# Side-chain replacements in a nanobody directed at a peptidyl-tRNA hydrolase

The target was peptidyl-tRNA hydrolase from Methanolobus, or possibly one domain of it: MKDMWEYKQVIVIPEDVEMSPGKLGVQVAHASITPILKNLNRFDEIKEWFDDGKQQKKVVLKIKNRSKLLNFRDKATDEGYICEVIRDAGRTEVEPGTITALGFFPMKSEDIDKLTKKLSLFS

The starting nanobody had the sequence: QVQLQESGGGLVEAGGSLRLSCLGSGLIDSKLADGWFRQAPGKEREFVASIVEALDVINYADSVKGRFTISRDNAKNTVYLQMSSLKPEDTAVYYCAGLYLDRGFVWGQGTQVTVSS

Folding the sequences together gives this model.
């Protein structure tokens, strides 16, 4: 499939929050769906990423800590990107309200790569 | 499997009110959201309203804010669009939609709303 016109969703995880694999999976899921459900008025863009036959491509990146994640969020919103900060309810491994992820609304790879090109894949 | 059927459309005078209904049937356990869209002659389908009960989020297009209300009756598996203060530019075929985790958007067949001046 094509790379720079392909729609993808970027999710950013702060490395200073320790999460079990299960907890991390749940937080990534929240970061994926929340921007979509809060912005259903952007139907055409969702369709290009989610519609029948599309793969809902997701890329999970990392950032050093929650402070840098919030600064990154501020930069993104100042530049017109739609994203949502995910906070854990605090029922398990982390304190209530802990920032666990930043989820971007899906868009063309070319557009999101401009913002995220210096971040590394979460490993 | 999932089928959506709109009803309640018709001819109404400008300033009038109309209530659209969308009855769902079939498998619904993966539904994430409900919505209403419309398509006027010669135009692309446009967003009107959405409701996401799990997040307590409702959105409206700017052109309908304050005039239209979306709601859902879970017992009847029915989504409503209450339209008031209708204008000739609201004339369109109205479609309900469900957003499903496993298949994306599922659409009804549409109901015509015509607002006479």
């Amino acid at each position: 499939m094509k790379d720079m016109w392909e729609y993808k969703q970027v999710i950013v995880i702060p490395e200073d929050v320790e999460m079990s694999p299960g907890k991390l999976g749940v937080q990534v899921a929240h970061a994926s769906i929340t921007p979509i459900l809060k912005n259903l008025n952007r139907f055409d863009e969702i369709k290009e990423w989610f519609d029948d036959g599309k793969q809902q491509k997701k890329v999970v990146l990392k950032i050093k800590n929650r402070s840098k994640l919030l600064n990154f969020r501020d930069k993104a919103t100042d530049e017109g990107y739609i994203c949502e900060v995910i906070r854990d309810a605090g029922r398990t491994e982390v304190e209530p309200g802990t920032i666990t992820a930043l989820g971007f609304f899906p868009m063309k790879s070319e557009d999101i790569d401009k913002l995220t090109k210096k971040l590394s894949l979460f490993s | 499997q999932v089928q959506l059927q709109e009803s309640g459309g018709g001819l109404v005078e400008a300033g009038g009110s109309l209530r659209l209904s969308c009855l769902g049937s079939g498998l619904i356990d993966s539904k994430l959201a409900d919505g209403w869209f419309r398509q006027a002659p010669g135009k692309e389908r446009e967003f009107v309203a959405s409701i996401v009960e799990a997040l307590d989020v409702i959105n409206y297009a700017d052109s309908v804010k304050g005039r239209f209300t979306i709601s859902r009756d879970n017992a009847k598996n029915t989504v409503y669009l209450q339209m008031s203060s209708l204008k000739p530019e609201d004339t369109a075929v109205y479609y309900c939609a469900g957003l499903y985790l496993d298949r994306g958007f599922v659409w009804g067949q549409g109901t015509q709303v015509t607002v006479s001046s």

The site comprised the target's helical Ile33, Ile36, Leu37, Lys38, Phe43, Ile46, Lys47 and Trp49, and its loop residues Leu40, Asn41, Phe50 and Gln56. The nanobody met this largely hydrophobic surface with all three CDR loops and part of its framework. Numbering runs sequentially along each chain and follows no antibody scheme.

All structures and binding changes reported here were predicted by computation, not observed. Each variant was built from, and compared with, the best design so far, termed the incumbent.

## 1. Leu99 to Arg, Gly104 to Arg

For Leu99 to Arg with Gly104 to Arg, the predicted verdict on binding was strongly unfavorable. In CDR3, Leu99 had rested against the target's Phe50, which Gly104 grazed. The variant could not be reliably placed, perhaps because long, charged side chains suited this nonpolar patch poorly.

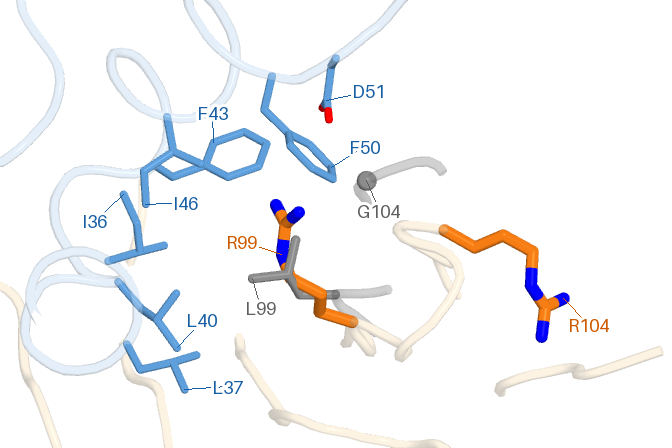
Leu99 to Arg and Gly104 to Arg near the target's Ile46 and Phe50, with old side chains gray, new ones orange and target residues blue. These views use one predicted model apiece and draw its polar contacts as dashes; a bond that most other predictions lack is treated as absent in the text.

## 2. Ser50 to Pro, Phe105 to Leu

Relative to the incumbent, Ser50 to Pro with Phe105 to Leu weakened the modeled association. Ser50 in CDR2 had touched the target's Leu40, and Phe105 in CDR3 its Phe43 and Ile46. No dependable arrangement emerged. Proline may have distorted the backbone, or leucine covered less surface than the ring.

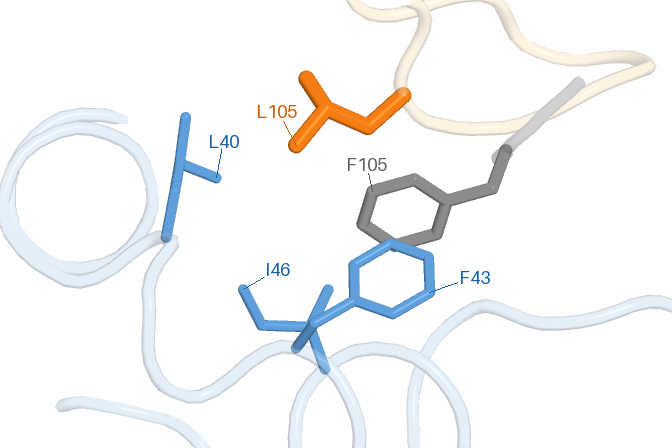
Phe105 to Leu beside the target's Leu40, Phe43 and Ile46.

## 3. Ala33 to Tyr, Phe105 to Val

With Ala33 to Tyr and Phe105 to Val, the nanobody was predicted to bind far more loosely. Ala33 in CDR1 had just reached the target's Leu37 and Leu40. The new binding mode was uncertain, but tyrosine may have crowded that spot, while valine was probably too short to replace Phe105.

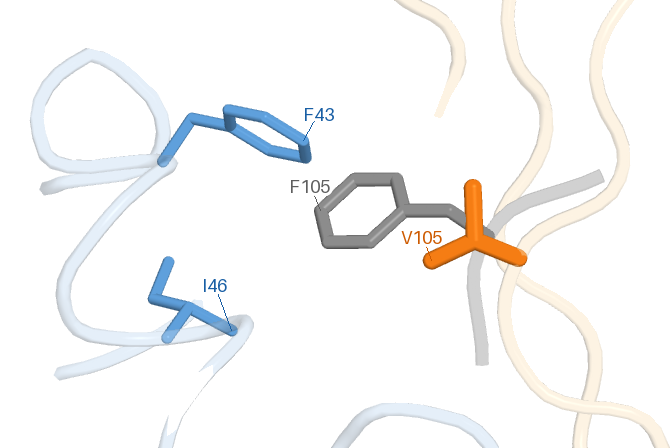
Phe105 to Val, laid onto the incumbent's pose, near the target's Phe43 and Ile46.

## 4. Ile28 to Thr, Ala54 to Ser

Where Ile28 to Thr and Ala54 to Ser were made, predicted affinity climbed. Neither position, in CDR1 and CDR2 respectively, held a stable target contact before or after, and Phe105 lost its packing against the target's Ile46. The contacts therefore did not explain the gain. Both replacements were carried forward.

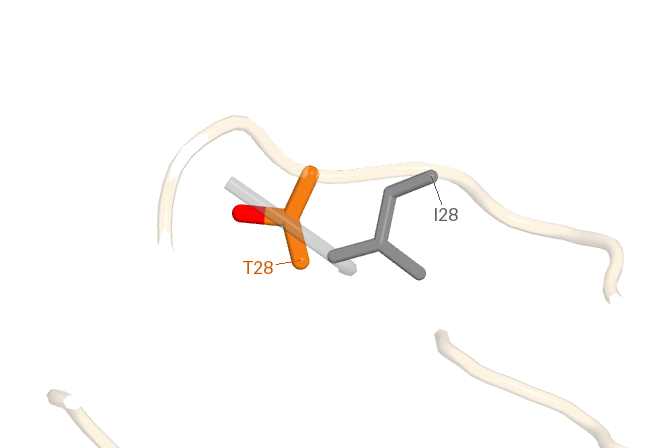
Ile28 to Thr, with no target residue close enough to be drawn.

## 5. Leu32 to Ile, Val57 to Asp

The modeled grip of the variant combining Leu32 to Ile and Val57 to Asp loosened. Leu32 in CDR1 had lain against the target's Ile33, and Val57 in CDR2 against its Lys38. Although aspartate can pair with lysine, no trustworthy complex resulted. Position 57 may instead have favored nonpolar contact with the lysine's hydrocarbon stem.

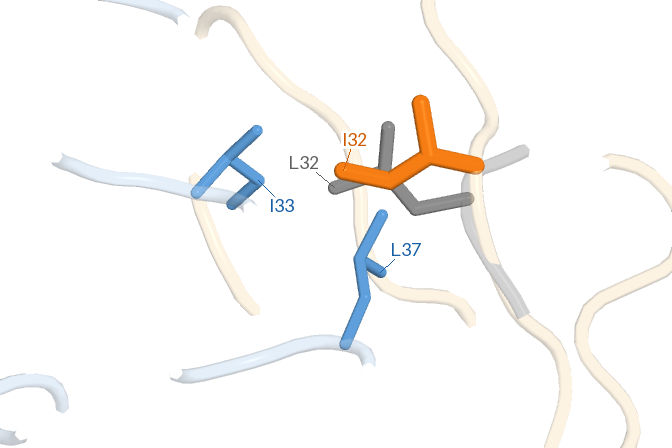
Leu32 to Ile beside the target's Ile33 and Leu37.

## 6. Asp29 to Ser, Val57 to Leu

Modeled together, Asp29 to Ser and Val57 to Leu appeared to enhance binding. Position 29 remained without a lasting contact, while Leu57 kept the packing against the target's Lys38, possibly helped by its longer reach. Elsewhere, framework Arg45 met the target's Phe43, and Phe105 regained the target's Ile46 and formed a backbone hydrogen bond to its Asp51. Neither replacement could be credited alone, and both entered the incumbent.

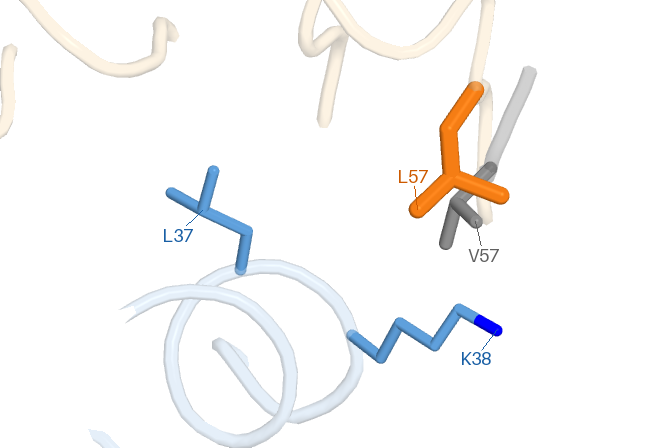
Val57 to Leu beside the target's Leu37 and Lys38.

## 7. Tyr100 to Arg, Phe105 to Gln

The computed verdict on Tyr100 to Arg with Phe105 to Gln was decidedly unfavorable. Tyr100 in CDR3 had only brushed the target's Phe50, whereas Phe105 had covered its Phe43, Ile46 and Lys47. The variant's position was unresolved, plausibly because a polar amide could not supply that hydrophobic packing.

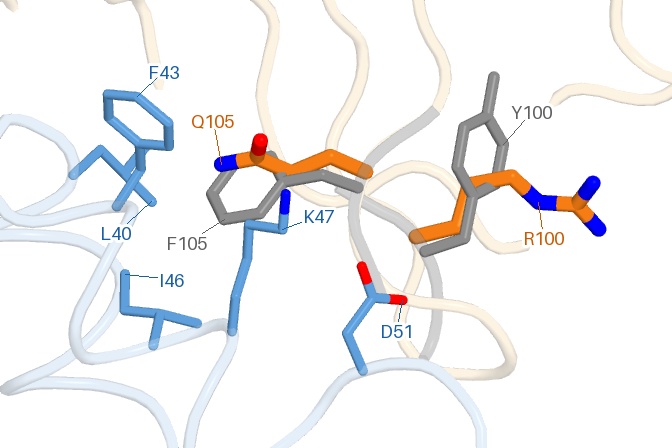
Phe105 to Gln and Tyr100 to Arg, with the target's Phe43, Ile46 and Lys47.

## 8. Ser50 to Asn, Phe105 to Tyr

Against the incumbent, Ser50 to Asn with Phe105 to Tyr greatly weakened the predicted association. No convincing placement was found. Tyrosine kept the ring but added a hydroxyl, which can be costly to bury, and asparagine brought a larger polar group to where serine had met the target's Leu40. Either could have been responsible.

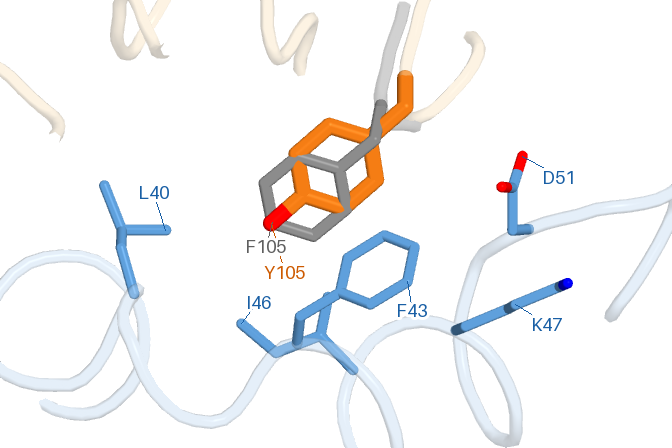
Phe105 to Tyr beside the target's Leu40, Phe43, Ile46 and Lys47.

## 9. Ser50 to Phe, Gly104 to Arg

Once Ser50 to Phe and Gly104 to Arg were introduced, the nanobody was expected to bind much more loosely. Its orientation became uncertain. Both small residues had sat close to the target, Ser50 by Leu40 and Gly104 by Phe50 and Asp51, so crowding may have outweighed any added hydrophobic or electrostatic attraction.

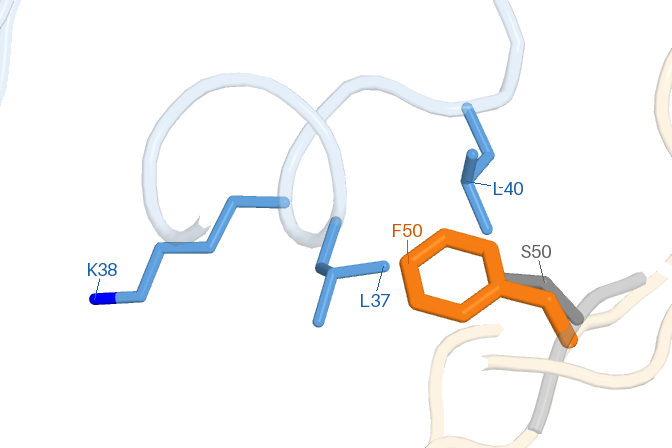
The binder's Ser50 to Phe near the target's Leu37, Lys38 and Leu40.

## 10. Leu32 to Phe, Gly104 to Trp

With Leu32 to Phe and Gly104 to Trp, computed affinity fell steeply. The complex could not be modeled with confidence. A rigid ring may have fitted the target's Ile33 less well than leucine, and tryptophan may have lacked room where glycine had skirted the target's Phe50 and Asp51.

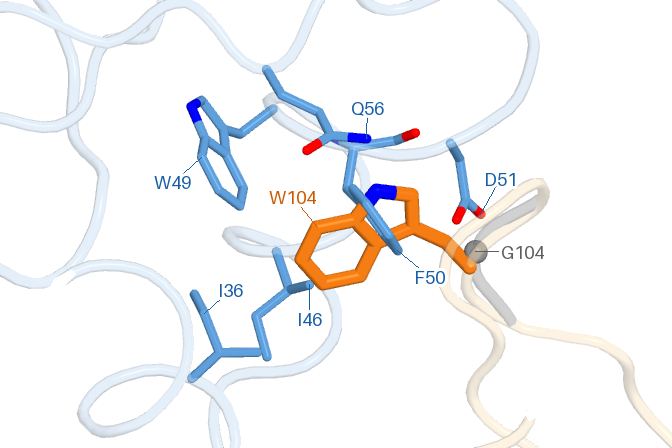
Gly104 to Trp, laid onto the incumbent's pose, near the target's Trp49, Phe50 and Asp51.

## 11. Ala33 to Leu, Leu57 to His

The predicted grip of the variant bearing Ala33 to Leu and Leu57 to His loosened sharply. No settled binding mode emerged. Leucine matched the target's Leu37 and Leu40 chemically but may have been too large, while the more polar histidine may have packed poorly against its Lys38.

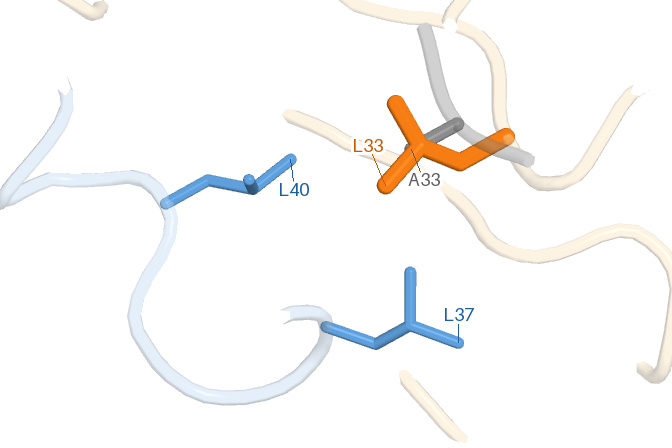
Ala33 to Leu beside the target's Leu37 and Leu40.

## 12. Leu32 to Lys, Phe105 to Ile

In the model, Leu32 to Lys with Phe105 to Ile appeared to impair binding severely. The new contacts could not be established. Lysine introduced a charge where leucine had met the target's Ile33, and isoleucine, though hydrophobic, probably could not span the target's Phe43, Ile46 and Lys47 as the ring had.

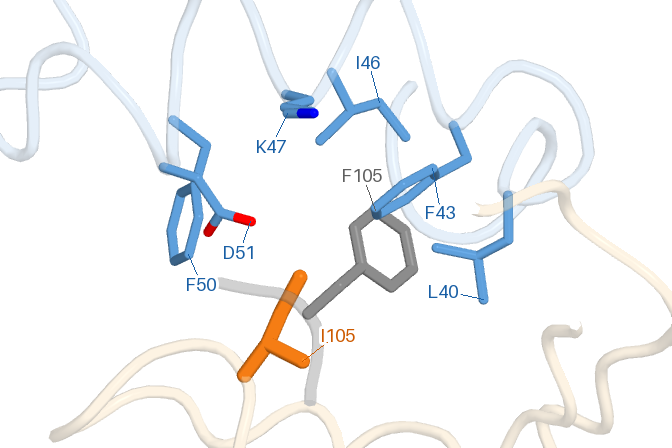
Phe105 to Ile near the target's Phe43, Ile46 and Lys47.

## 13. Leu32 to Ile, Ser50 to Thr

For Leu32 to Ile with Ser50 to Thr, the predicted verdict was unfavorable. Ile32 retained the target's Ile33 and added its Leu37, and Thr50 still met its Leu40, but framework Phe47 lost contact with that same leucine. Branching near the backbone may have disturbed neighboring packing enough to offset the added contact.

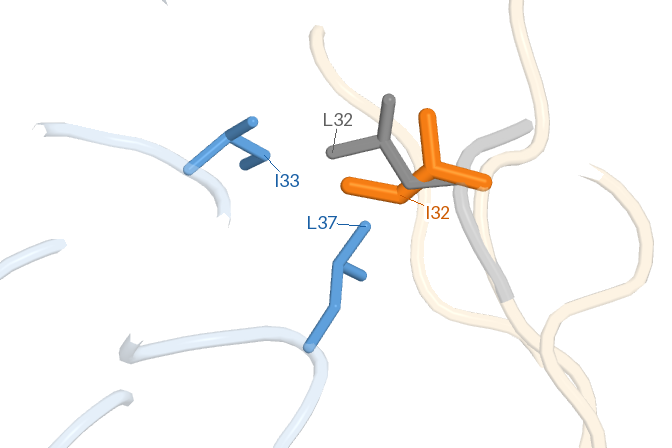
Leu32 to Ile with the target's Ile33 and Leu37.

## 14. Leu99 to Tyr, Tyr100 to Phe

Relative to the incumbent, Leu99 to Tyr with Tyr100 to Phe greatly strengthened the predicted association. Whereas Leu99 had leaned on the target's Phe50, Tyr99 lay against its Ile36, Leu40 and Ile46. Phe100, like the tyrosine before it, merely grazed the target's Phe50.

The nanobody's Leu32, Phe47 and Phe105 also gained contact with the target's Leu37, Phe43 and Leu40, respectively, although the hydrogen bond to its Asp51 disappeared. A broad ring settling among aliphatic side chains was the likeliest explanation, but it was not tested alone. This variant became the incumbent.

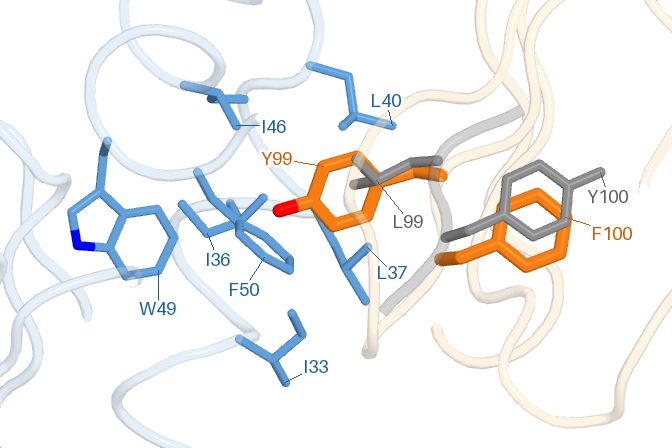
Leu99 to Tyr and Tyr100 to Phe, with the target's Ile36, Leu40, Ile46 and Phe50.

## 15. Leu57 to Val, Tyr99 to Glu

Given Leu57 to Val and Tyr99 to Glu, the nanobody was predicted to bind far more loosely. It could not be positioned reliably. Valine had previously been tolerated against the target's Lys38, so suspicion fell mainly on glutamate, a charged residue substituted for a ring in hydrophobic surroundings.

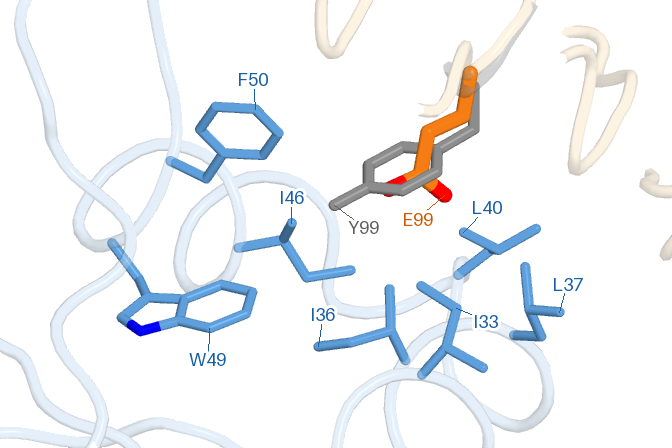
Tyr99 to Glu, laid onto the incumbent's pose, near the target's Ile36, Leu40 and Ile46.

## 16. Tyr99 to Asn, Arg103 to Glu

Where Tyr99 to Asn and Arg103 to Glu were made, modeled affinity dropped markedly. No credible complex was obtained. The short, polar asparagine probably could not fill the space among the target's Ile36, Leu40 and Ile46. Arg103 in CDR3 had scarcely reached the target's Phe50, but its charge reversal may also have mattered.

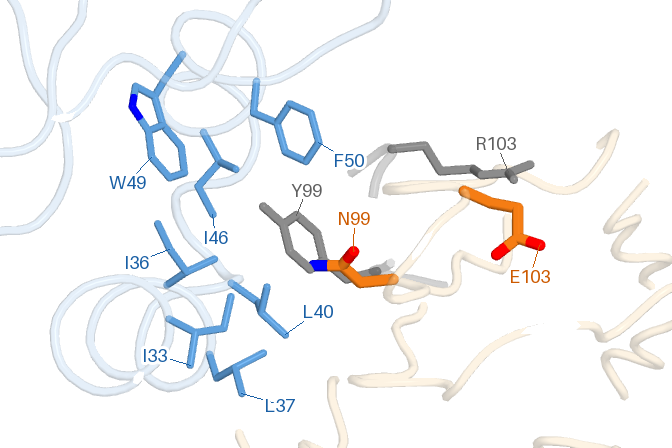
Tyr99 to Asn and Arg103 to Glu, laid onto the incumbent's pose, with the target's Ile36, Leu40, Ile46 and Phe50.

## 17. Ala33 to Ile, Gly104 to Ile

The computed grip of the variant with Ala33 to Ile and Gly104 to Ile loosened considerably. Its placement was doubtful. The original residues had made only glancing contacts, alanine with the target's Leu37 and Leu40 and glycine with its Phe50, yet slight contact evidently need not imply spare room.

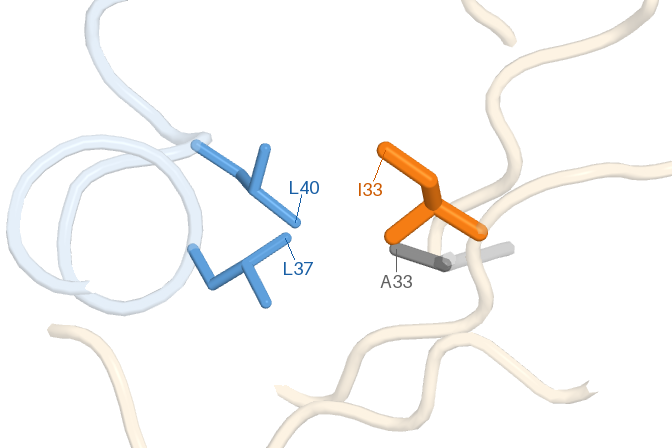
The binder's Ala33 to Ile near the target's Leu37 and Leu40.

## 18. Ala33 to Tyr, Gly104 to Tyr

As modeled, Ala33 to Tyr with Gly104 to Tyr appeared to impair binding greatly. Again no arrangement could be trusted. Rings may have overfilled the same spots by the target's Leu37, Leu40 and Phe50, or CDR3 may have needed the backbone freedom of glycine.

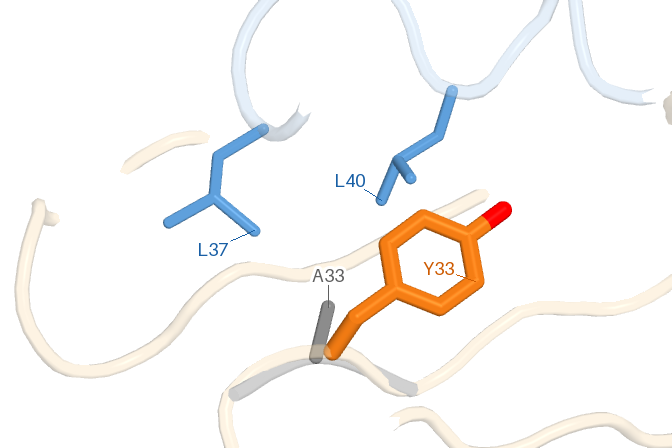
Ala33 to Tyr, laid onto the incumbent's pose, beside the target's Leu37 and Leu40.

## 19. Ser29 to Asp, Tyr99 to Leu

The predicted verdict on the reversions Ser29 to Asp and Tyr99 to Leu was unfavorable. Position 29 still had no persistent contact. Leu99 returned to the target's Phe50, abandoning its Ile36, Leu40 and Ile46, while Phe105 gave up the target's Leu40 and recovered the hydrogen bond to its Asp51. Since Phe100 remained, this supported a role for Tyr99, although an effect of Asp29 could not be excluded.

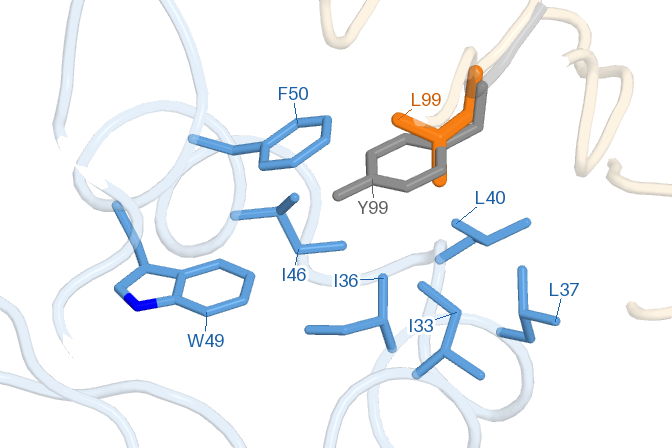
Tyr99 to Leu among the target's Ile36, Leu40, Ile46 and Phe50.

## The final design and the target's preferences

The best design was variant 14, carrying Ile28 to Thr, Asp29 to Ser, Ala54 to Ser, Val57 to Leu, Leu99 to Tyr and Tyr100 to Phe. It was predicted to bind far better than the starting nanobody, with moderate confidence in its interface.

Its sequence was: QVQLQESGGGLVEAGGSLRLSCLGSGLTSSKLADGWFRQAPGKEREFVASIVESLDLINYADSVKGRFTISRDNAKNTVYLQMSSLKPEDTAVYYCAGYFLDRGFVWGQGTQVTVSS

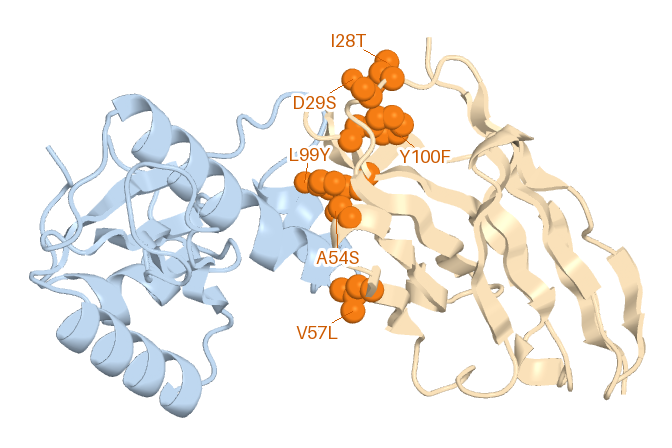
The whole final complex, with the target pale blue, the binder pale orange and side chains that differ from the start as orange spheres.

The predictions favored a broad hydrophobic face built around two CDR3 rings: Tyr99 against the target's Ile36, Leu40 and Ile46, and Phe105 against its Leu40, Phe43, Ile46 and Lys47. Framework Phe37, Arg45, Phe47 and Trp107 gathered around the target's Phe43. Aliphatic side chains covered the remainder, with Leu32 on the target's Ile33 and Leu37, and Val52, Leu55 and Leu57 along its Leu37 and Lys38.

Because replacements always came in pairs, individual preferences remained inferences. The predictions favored keeping the nanobody's Ala33, Ser50 and Gly104 small, and retaining leucine at its position 32. They argued against charged or small polar residues at the nanobody's positions 57 and 99, and against every substitute tried for Phe105, even tyrosine.